# Fitting a nanobody to a Caldilineaceae peptidase-domain protein

How does a binder cover a surface where leucines and alanines lie among charged side chains and backbone polar groups? Burying hydrocarbon is generally favorable, but polar groups that lose their water need new partners. This site, on a peptidase S24/S26A/S26B/S26C domain-containing protein from Caldilineaceae, poses that problem.

Every verdict on binding comes from a computed assessment of a predicted interface, so neither structures nor outcomes are measured.

Target sequence: MQARNNMQTAACITVTGWSMAPALRPGDRVLLADGPLRVGAVVVVAAPQRLLVHRVVAFVAARDGSEPGFVITRGDGVRHCDAPSPLASVLGRVVAVERNGRRRPVPERLRTPRWLVRMAVRWQQKQQRHRWK

Starting nanobody: QVQLQESGGGLVQAGGSLRLSCAASGTISLILMMGWYRQAPGKERELVAGITLIGRTFYADSVKSRFTISRDNAKNTVYLQMNSLKPEDTAVYYCAALMAGGGVKTYWGQGTQVTVSS

In silico complex, binder last:
């Protein structure tokens, strides 16, 4: 089935891995919406050469305000935070998962230890001093 | 395979307005995001505005409140309404489209010149 170029009702992004277990499983279809991006939300990010479906663990403001800032994400079942992504690369917030024809909300609970979040934020702030691209 | 055609650039006096258009044509798969970048002489290309497949928008701080991005999904077209133009907005404006197909790939237009005179 070919993708259509006119999708007003949001893409059905199919989950292909276990990095968001138990919230998401391979084969799940996620529904995207616009809305507040908060810590604990699950988002779809356009990373280089792939889409990433992970949970927001932090936001980091751009140092000089020259761009919207960054989001730090982590898969629920993954030990480390992802490389930070520009906020401009966030396609939308996951508001529901469809599994076996049933639609369920996605919990917006943060499971990442707070010390890990603090370290990821500090690392990104340091990288901004060294002129990221 | 995919062509992005910009239009609407030109010369305008400071305080004026322009509306850019960018239409995607060819073998179109799912468009995840469309947007505008700009590049002034001697500077790096920078993001101006973008809009995702679900309508989420984002803007560079330098253009917030003055520029508005919108789309017409039926026509695979994105628009940039640029109001209260300043000389520092002078640049070549490039349309970009991020598409899903056999992977995630960015397509670029050829660019359209915007010149804002004092």
């Amino acid at each position: 089935m070919q993708a259509r170029n006119n999708m007003q009702t949001a893409a059905c992004i199919t989950v292909t891995g276990w990095s968001m277990a138990p919230a998401l499983r391979p084969g799940d279809r996620v529904l995207l919406a616009d809305g507040p991006l908060r810590v604990g939300a699950v988002v779809v990010v356009a990373a280089p050469q792939r889409l990433l479906v992970h949970r927001v663990v932090a936001f980091v403001a751009a140092r000089d305000g020259s761009e919207p800032g960054f989001v730090i994400t982590r898969g629920d079942g993954v030990r480390h935070c992802d490389a930070p992504s520009p906020l401009a690369s966030v396609l939308g917030r996951v508001v529901a998962v469809e599994r076996n024809g049933r639609r369920r909300p996605v919990p917006e609970r943060l499971r990442t230890p707070r010390w890990l979040v603090r370290m990821a934020v500090r690392w990104q702030q340091k990288q901004q001093r060294h002129r990221w691209k | 395979q995919v062509q992005l055609q910009e239009s609407g650039g030109g010369l305008v006096q400071a305080g004026g307005s322009l509306r850019l258009s960018c239409a995607a044509s060819g073998t179109i798969s799912l468009i995840l995001m469309m947007g505008w970048y700009r590049q002034a002489p001697g500077k790096e290309r920078e993001l101006v505005a973008g809009i995702t497949l679900i309508g989420r928008t984002f803007y560079a701080d330098s253009v917030k409140s003055r520029f508005t991005i919108s789309r017409d999904n039926a026509k695979n077209t994105v628009y940039l309404q640029m109001n209260s133009l300043k000389p520092e907005d002078t640049a070549v404006y490039y349309c970009a489209a991020l598409m899903a197909g056999g992977g995630v790939k960015t397509y670029w237009g050829q660019g359209t010149q915007v010149t804002v005179s004092s």

Numbering runs sequentially along each chain, without an antibody scheme. Each trial modifies the running best and is compared with it.

## The CDR3 contact

What happens on changing the binder's valine 104 to leucine? Predicted binding is improved, and Leu104 is carried forward. In CDR3, valine rests against target Gln49, Arg50 and Leu51, and leucine keeps the latter two. Elsewhere, binder Arg56 gains contact with target Leu37. The longer hydrocarbon may fit this patch more snugly, although the benefit could also reflect the adjustment around Arg56.

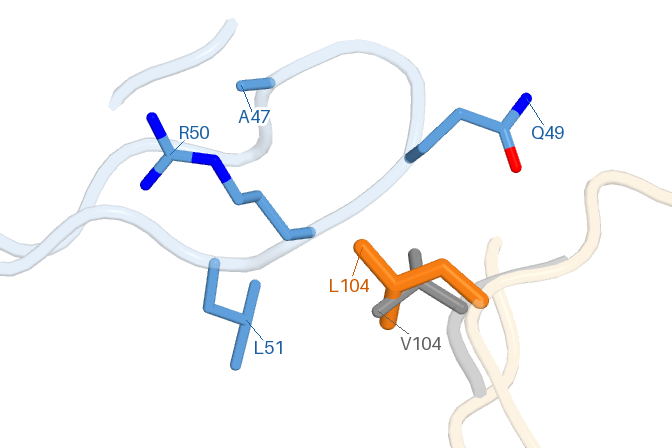
Valine 104 to leucine, with the old side chain gray, the new one orange, and target Ala47, Gln49, Arg50 and Leu51 blue. In every panel, a dashed line is a polar contact in that particular model; the description keeps to bonds found in a majority of the models.

## CDR1 and its CDR2 neighbors

How does the binder respond to changing leucine 32 to valine? Predicted binding is sharply reduced. This CDR1 leucine lies against target Leu91, whereas the variant cannot be placed reliably, leaving its contacts unknown. Valine is shorter and branches closer to the backbone, so the position probably depends on leucine's reach or shape.

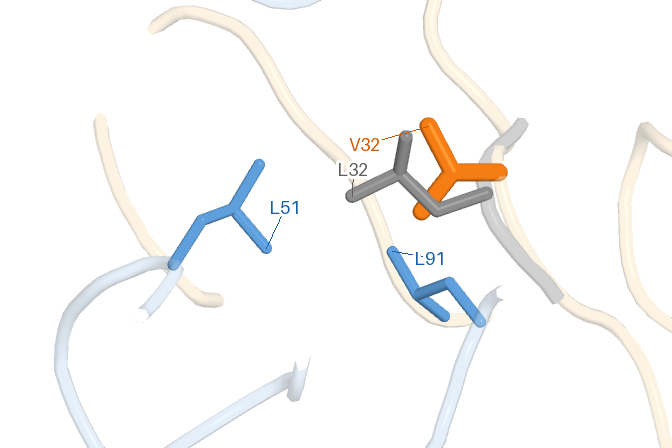
Leucine 32 to valine, overlaid on the earlier pose beside target Leu51 and Leu91.

What comes of pairing leucine 30 to alanine in CDR1 with glycine 55 to proline in CDR2? The pair leaves predicted binding essentially unchanged and is not kept. Binder Leu30 contacts target Arg4, while Ala30, in a different pose, only grazes target Ile13. Binder Gly55 brushes target Asp34, and Pro55 has no consistent partner. Neither original residue seems essential, though the altered pose complicates the comparison.

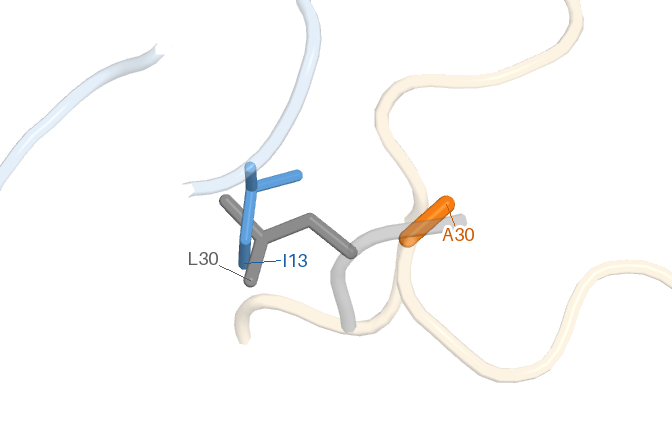
Leucine 30 to alanine near target Ile13, with the old binder overlaid on the new pose.

Does changing the binder's glycine 55 to serine matter? Predicted binding is about unchanged, so glycine stays. Both residues make only glancing contact with target Asp34. Neighboring binder Arg56 gains a salt bridge to that aspartate without evident benefit, perhaps because the attraction is offset by the cost of removing water from the charges.

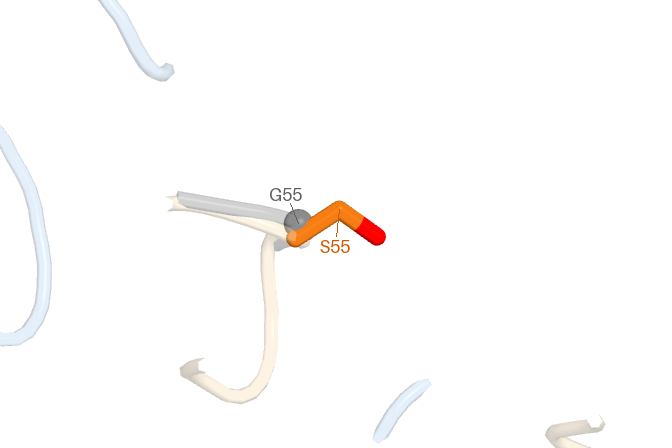
Glycine 55 to serine, with no target residue near enough to be drawn.

What follows from changing isoleucine 31 to arginine in CDR1? A large reduction in predicted binding follows. Ile31 has no stable contact with the target, and the arginine variant has no dependable pose, so contacts do not explain the loss. One possibility is that isoleucine supports the loop that presents binder Leu32.

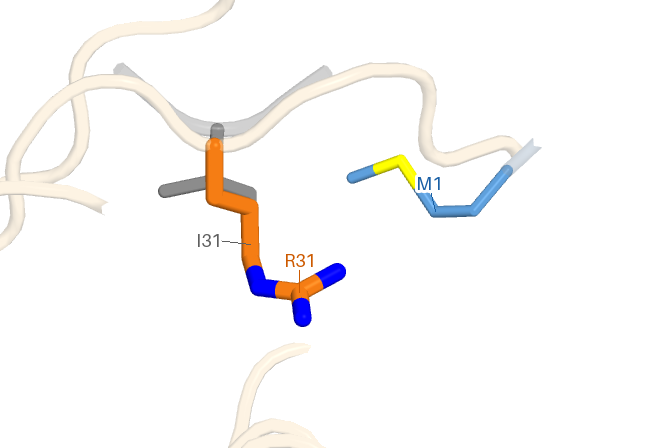
Isoleucine 31 to arginine, overlaid on the earlier pose near target Met1.

How does the binder fare with leucine 32 to phenylalanine plus tyrosine 59 to valine? Its predicted binding is reduced. In the running best, binder Leu32 meets target Leu91, and Tyr59 in CDR2 skims target Pro68. The variant's placement is too uncertain to assign contacts. An aromatic ring may fit poorly at position 32, but either substitution could be responsible.

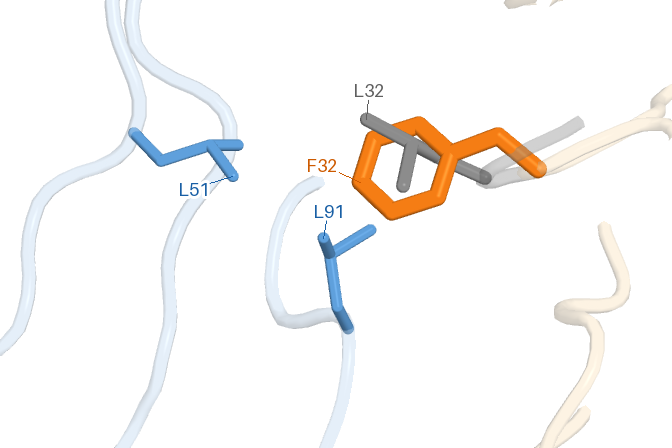
Leucine 32 to phenylalanine, superimposed on the earlier pose with target Leu51 and Leu91.

What about the binder's leucine 32 to isoleucine together with arginine 56 to leucine? Here predicted binding is greatly reduced. Beforehand, binder Leu32 touches target Leu91, while Arg56 in CDR2 lies against target Asp34 and Leu37 and hydrogen-bonds to the backbone of target Val90. No convincing pose emerges afterward. A leucine side chain cannot make that hydrogen bond, and isoleucine moves the branch point at position 32, so both may contribute. The running best still carries only the Leu104 substitution.

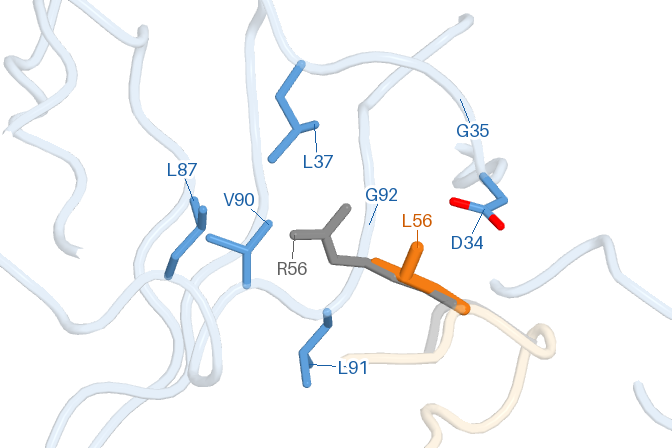
Arginine 56 to leucine, overlaid on the earlier pose among target residues including Asp34, Leu37 and Val90.

## CDR2 and the surrounding loops

What is the combined effect of threonine 52 to serine and isoleucine 54 to valine in CDR2, with methionine 99 to isoleucine in CDR3? Together they improve predicted binding, and all three enter the running best. Like threonine, binder Ser52 contacts target Leu91 and hydrogen-bonds to its backbone. Binder Val54 keeps isoleucine's contacts with target Leu32 and Ala33 but loses Asp34. Neither residue at binder position 99 engages the target consistently.

Nearby, binder Leu53 now reaches target Leu91, and binder Arg56 gains a salt bridge to target Asp34 while losing its hydrogen bond to the Val90 backbone. Smaller side chains may let CDR2 settle more comfortably, but no single substitution can take the credit.

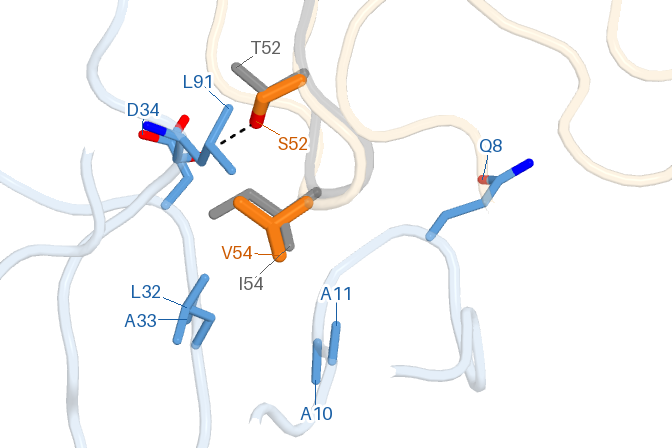
Isoleucine 54 to valine and threonine 52 to serine, with target residues including Leu32, Ala33, Asp34 and Leu91.

What does changing leucine 53 to isoleucine do in CDR2? It leaves predicted binding roughly unchanged, and leucine is retained. Leu53 sits against target Ala11 and Leu91, whereas Ile53 merely brushes target Thr9. Losing those contacts costs little, which suggests that this position is less particular about shape than its packing implies.

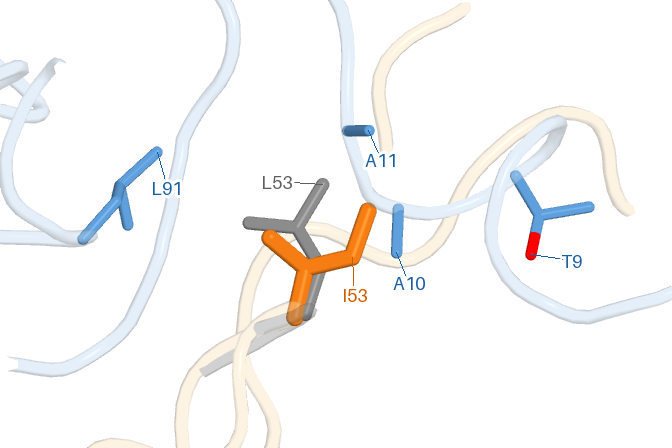
Leucine 53 to isoleucine beside target Thr9, Ala10, Ala11 and Leu91.

How do the binder substitutions leucine 53 to glycine and leucine 104 to lysine act together? They reduce predicted binding and are dropped. The pose changes: position 53 trades target Ala11 and Leu91 for a faint touch on target Leu32, and position 104 leaves target Gln49, Arg50 and Leu51 without finding a lasting partner. Glycine removes a hydrophobic side chain, and lysine may be repelled by target Arg50, but their effects cannot be separated.

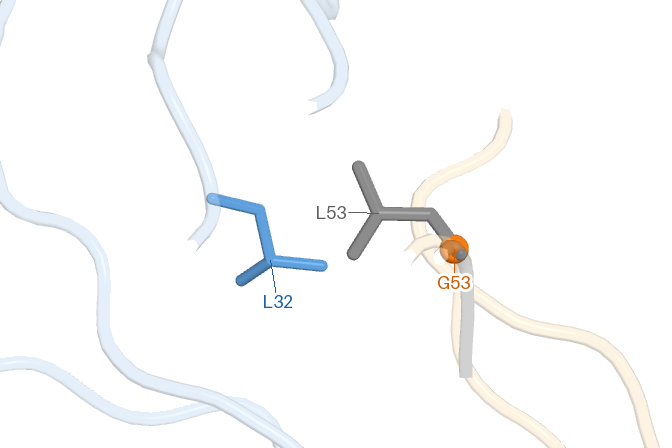
Leucine 53 to glycine near target Leu32, with the old binder superimposed on the new pose.

What results from methionine 33 to leucine in CDR1 with phenylalanine 58 to asparagine in CDR2? Predicted binding is improved, making this the running best. Binder Leu33 preserves methionine's contact with target Leu91. Binder Asn58 keeps phenylalanine's contact with target Ala88 and adds Pro68. Leucine may offer a less flexible packing surface, and asparagine may fit better between its target neighbors, though the trial isolates neither effect.

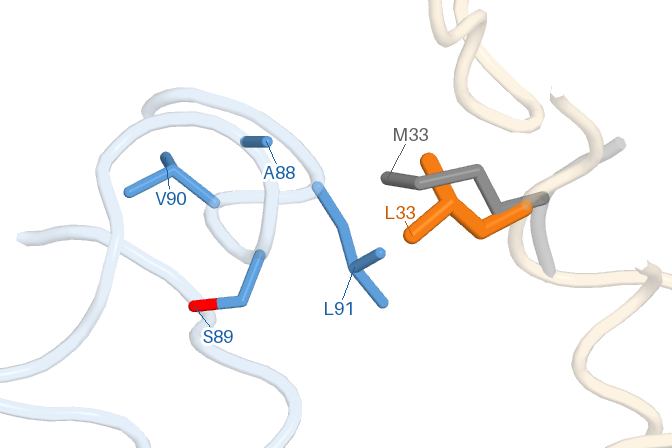
Methionine 33 to leucine alongside target Ala88, Ser89, Val90 and Leu91.

## The target's Leu91 patch and its flanks

What if the binder changes arginine 56 to tyrosine and leucine 104 to tyrosine? The result is reduced predicted binding. Arg56 contacts target Asp34, Leu37 and Val90, and Tyr56 keeps only the latter two. Tyr104 retains leucine's contacts with target Arg50 and Leu51, adds Gln49, and hydrogen-bonds to the backbones of target Ala47 and Arg50. Extra contacts therefore do not guarantee a gain. Losing the positive charge near target Asp34 may outweigh them, but Tyr104 is not tested alone.

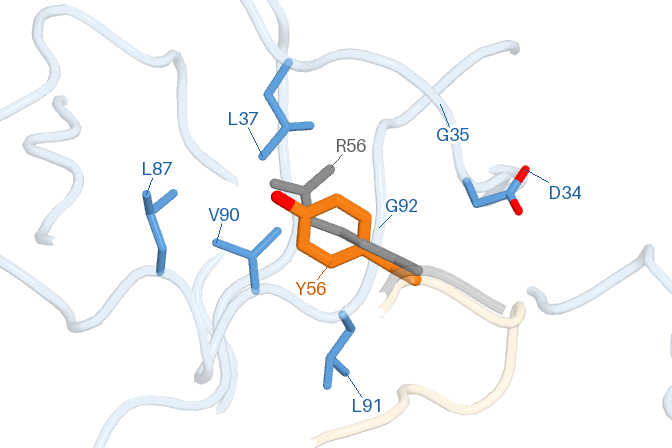
Arginine 56 to tyrosine among target residues including Asp34, Leu37 and Val90.

How does the binder take leucine 32 to proline, leucine 53 to phenylalanine and arginine 56 to tyrosine at once? Predicted binding is severely reduced. In the running best, Leu32 meets target Leu51 and Leu91, Leu53 meets target Ala11 and Leu91, and Arg56 meets target Asp34, Leu37 and Val90. The variant has no trustworthy placement. Proline could distort CDR1 and the rings could crowd CDR2, with the share of each unknown.

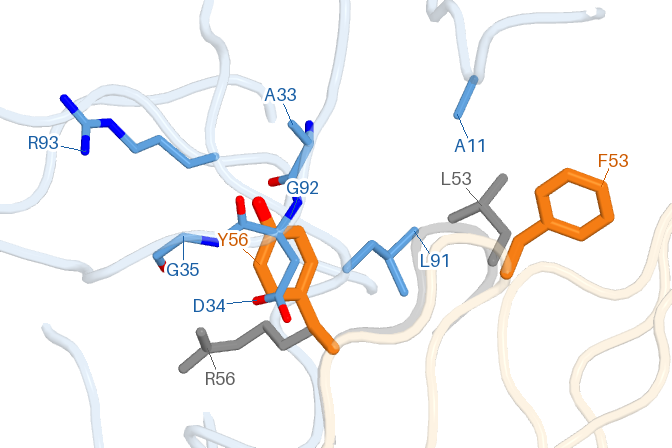
Arginine 56 to tyrosine and leucine 53 to phenylalanine, overlaid on the earlier pose near target Ala11, Asp34 and Leu91.

What does the binder's arginine 56 to tryptophan do alone? This substitution strongly reduces predicted binding, so arginine stays. Tryptophan still touches target Asp34 and Leu37 but exchanges Val90 for Gly35. Arginine's flexible chain and positive tip probably suit this partly hydrophobic, partly acidic surface better than a rigid, neutral ring. That reading also fits the losses in the combinations containing Leu56 or Tyr56.

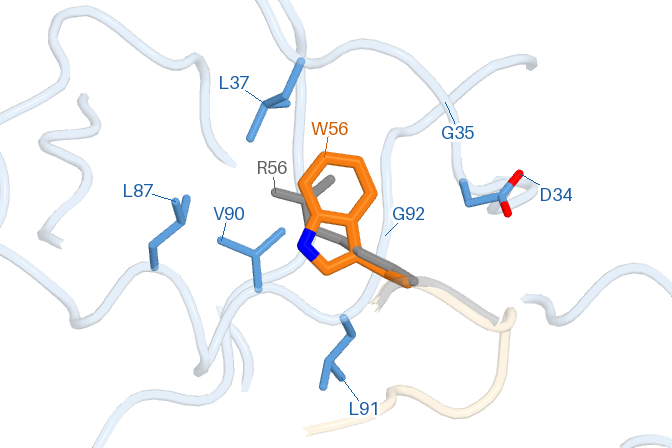
Arginine 56 to tryptophan with target residues including Asp34, Gly35, Leu37 and Val90.

Does changing leucine 33 to isoleucine in CDR1 make a difference? Predicted binding is practically unchanged, and Leu33 remains. Isoleucine keeps the contact with target Leu91 and adds Ser89. Meanwhile, binder Leu104 gains target Ala46, and binder Leu32 loses target Leu51. These shifts may balance, and either isomer appears acceptable.

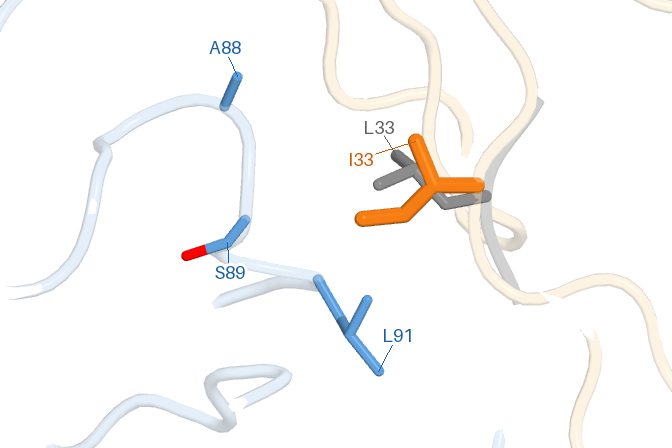
Leucine 33 to isoleucine next to target Ala88, Ser89 and Leu91.

What happens with serine 52 to histidine in CDR2 and leucine 98 to asparagine in CDR3? Predicted binding is much reduced, and neither is kept. Binder Ser52 lies against target Leu91 and hydrogen-bonds to its backbone, while binder Leu98 only skims target Ala46. The variant cannot be positioned with confidence. Histidine may be too bulky for serine's close approach, although a polar residue at position 98 could also unsettle CDR3.

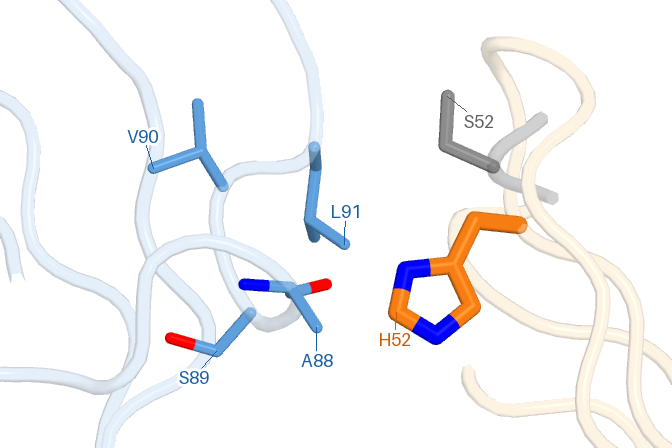
Serine 52 to histidine, overlaid on the earlier pose beside target Ala88, Ser89, Val90 and Leu91.

## The whole interface

The best design overall comes from trial 11 and carries Leu33, Ser52, Val54, Asn58, Ile99 and Leu104. Its predicted binding is greatly improved over the start, and its modelled interface is moderately confident.

Final nanobody: QVQLQESGGGLVQAGGSLRLSCAASGTISLILLMGWYRQAPGKERELVAGISLVGRTNYADSVKSRFTISRDNAKNTVYLQMNSLKPEDTAVYYCAALIAGGGLKTYWGQGTQVTVSS

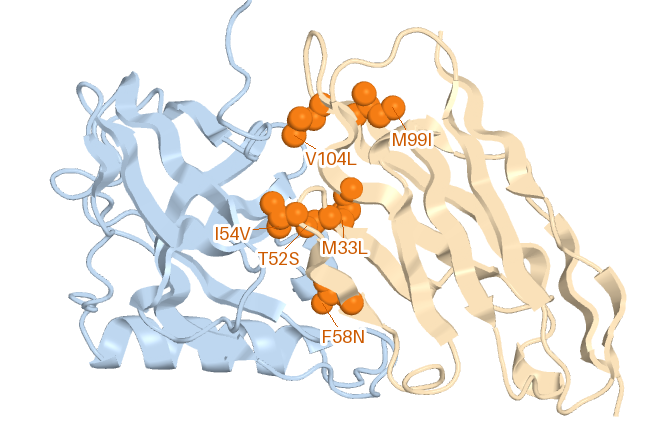
The final complex, with the target pale blue, the binder pale orange, and side chains that differ from the start as orange spheres.

The predictions favor aliphatic side chains gathered around target Leu91. Binder position 32 does best with leucine, while positions 33 and 53 accept leucine or isoleucine. A small hydroxyl-bearing residue at binder position 52 maintains the hydrogen bond to the target backbone.

Around this center, they favor binder Arg56 beside target Asp34, Leu37 and Val90, and binder Leu104 against target Arg50 and Leu51. Binder Val54 and Asn58 extend the interface, though their support comes only from combined substitutions.

The clearest things to avoid in the binder are valine at 32, arginine at 31 and tryptophan at 56. Combined trials also caution against other replacements at 32 and 56, bulk at 52 and lysine at 104. Overall, the predictions favor modestly sized hydrophobic side chains, with a flexible positive residue beside the target's aspartate.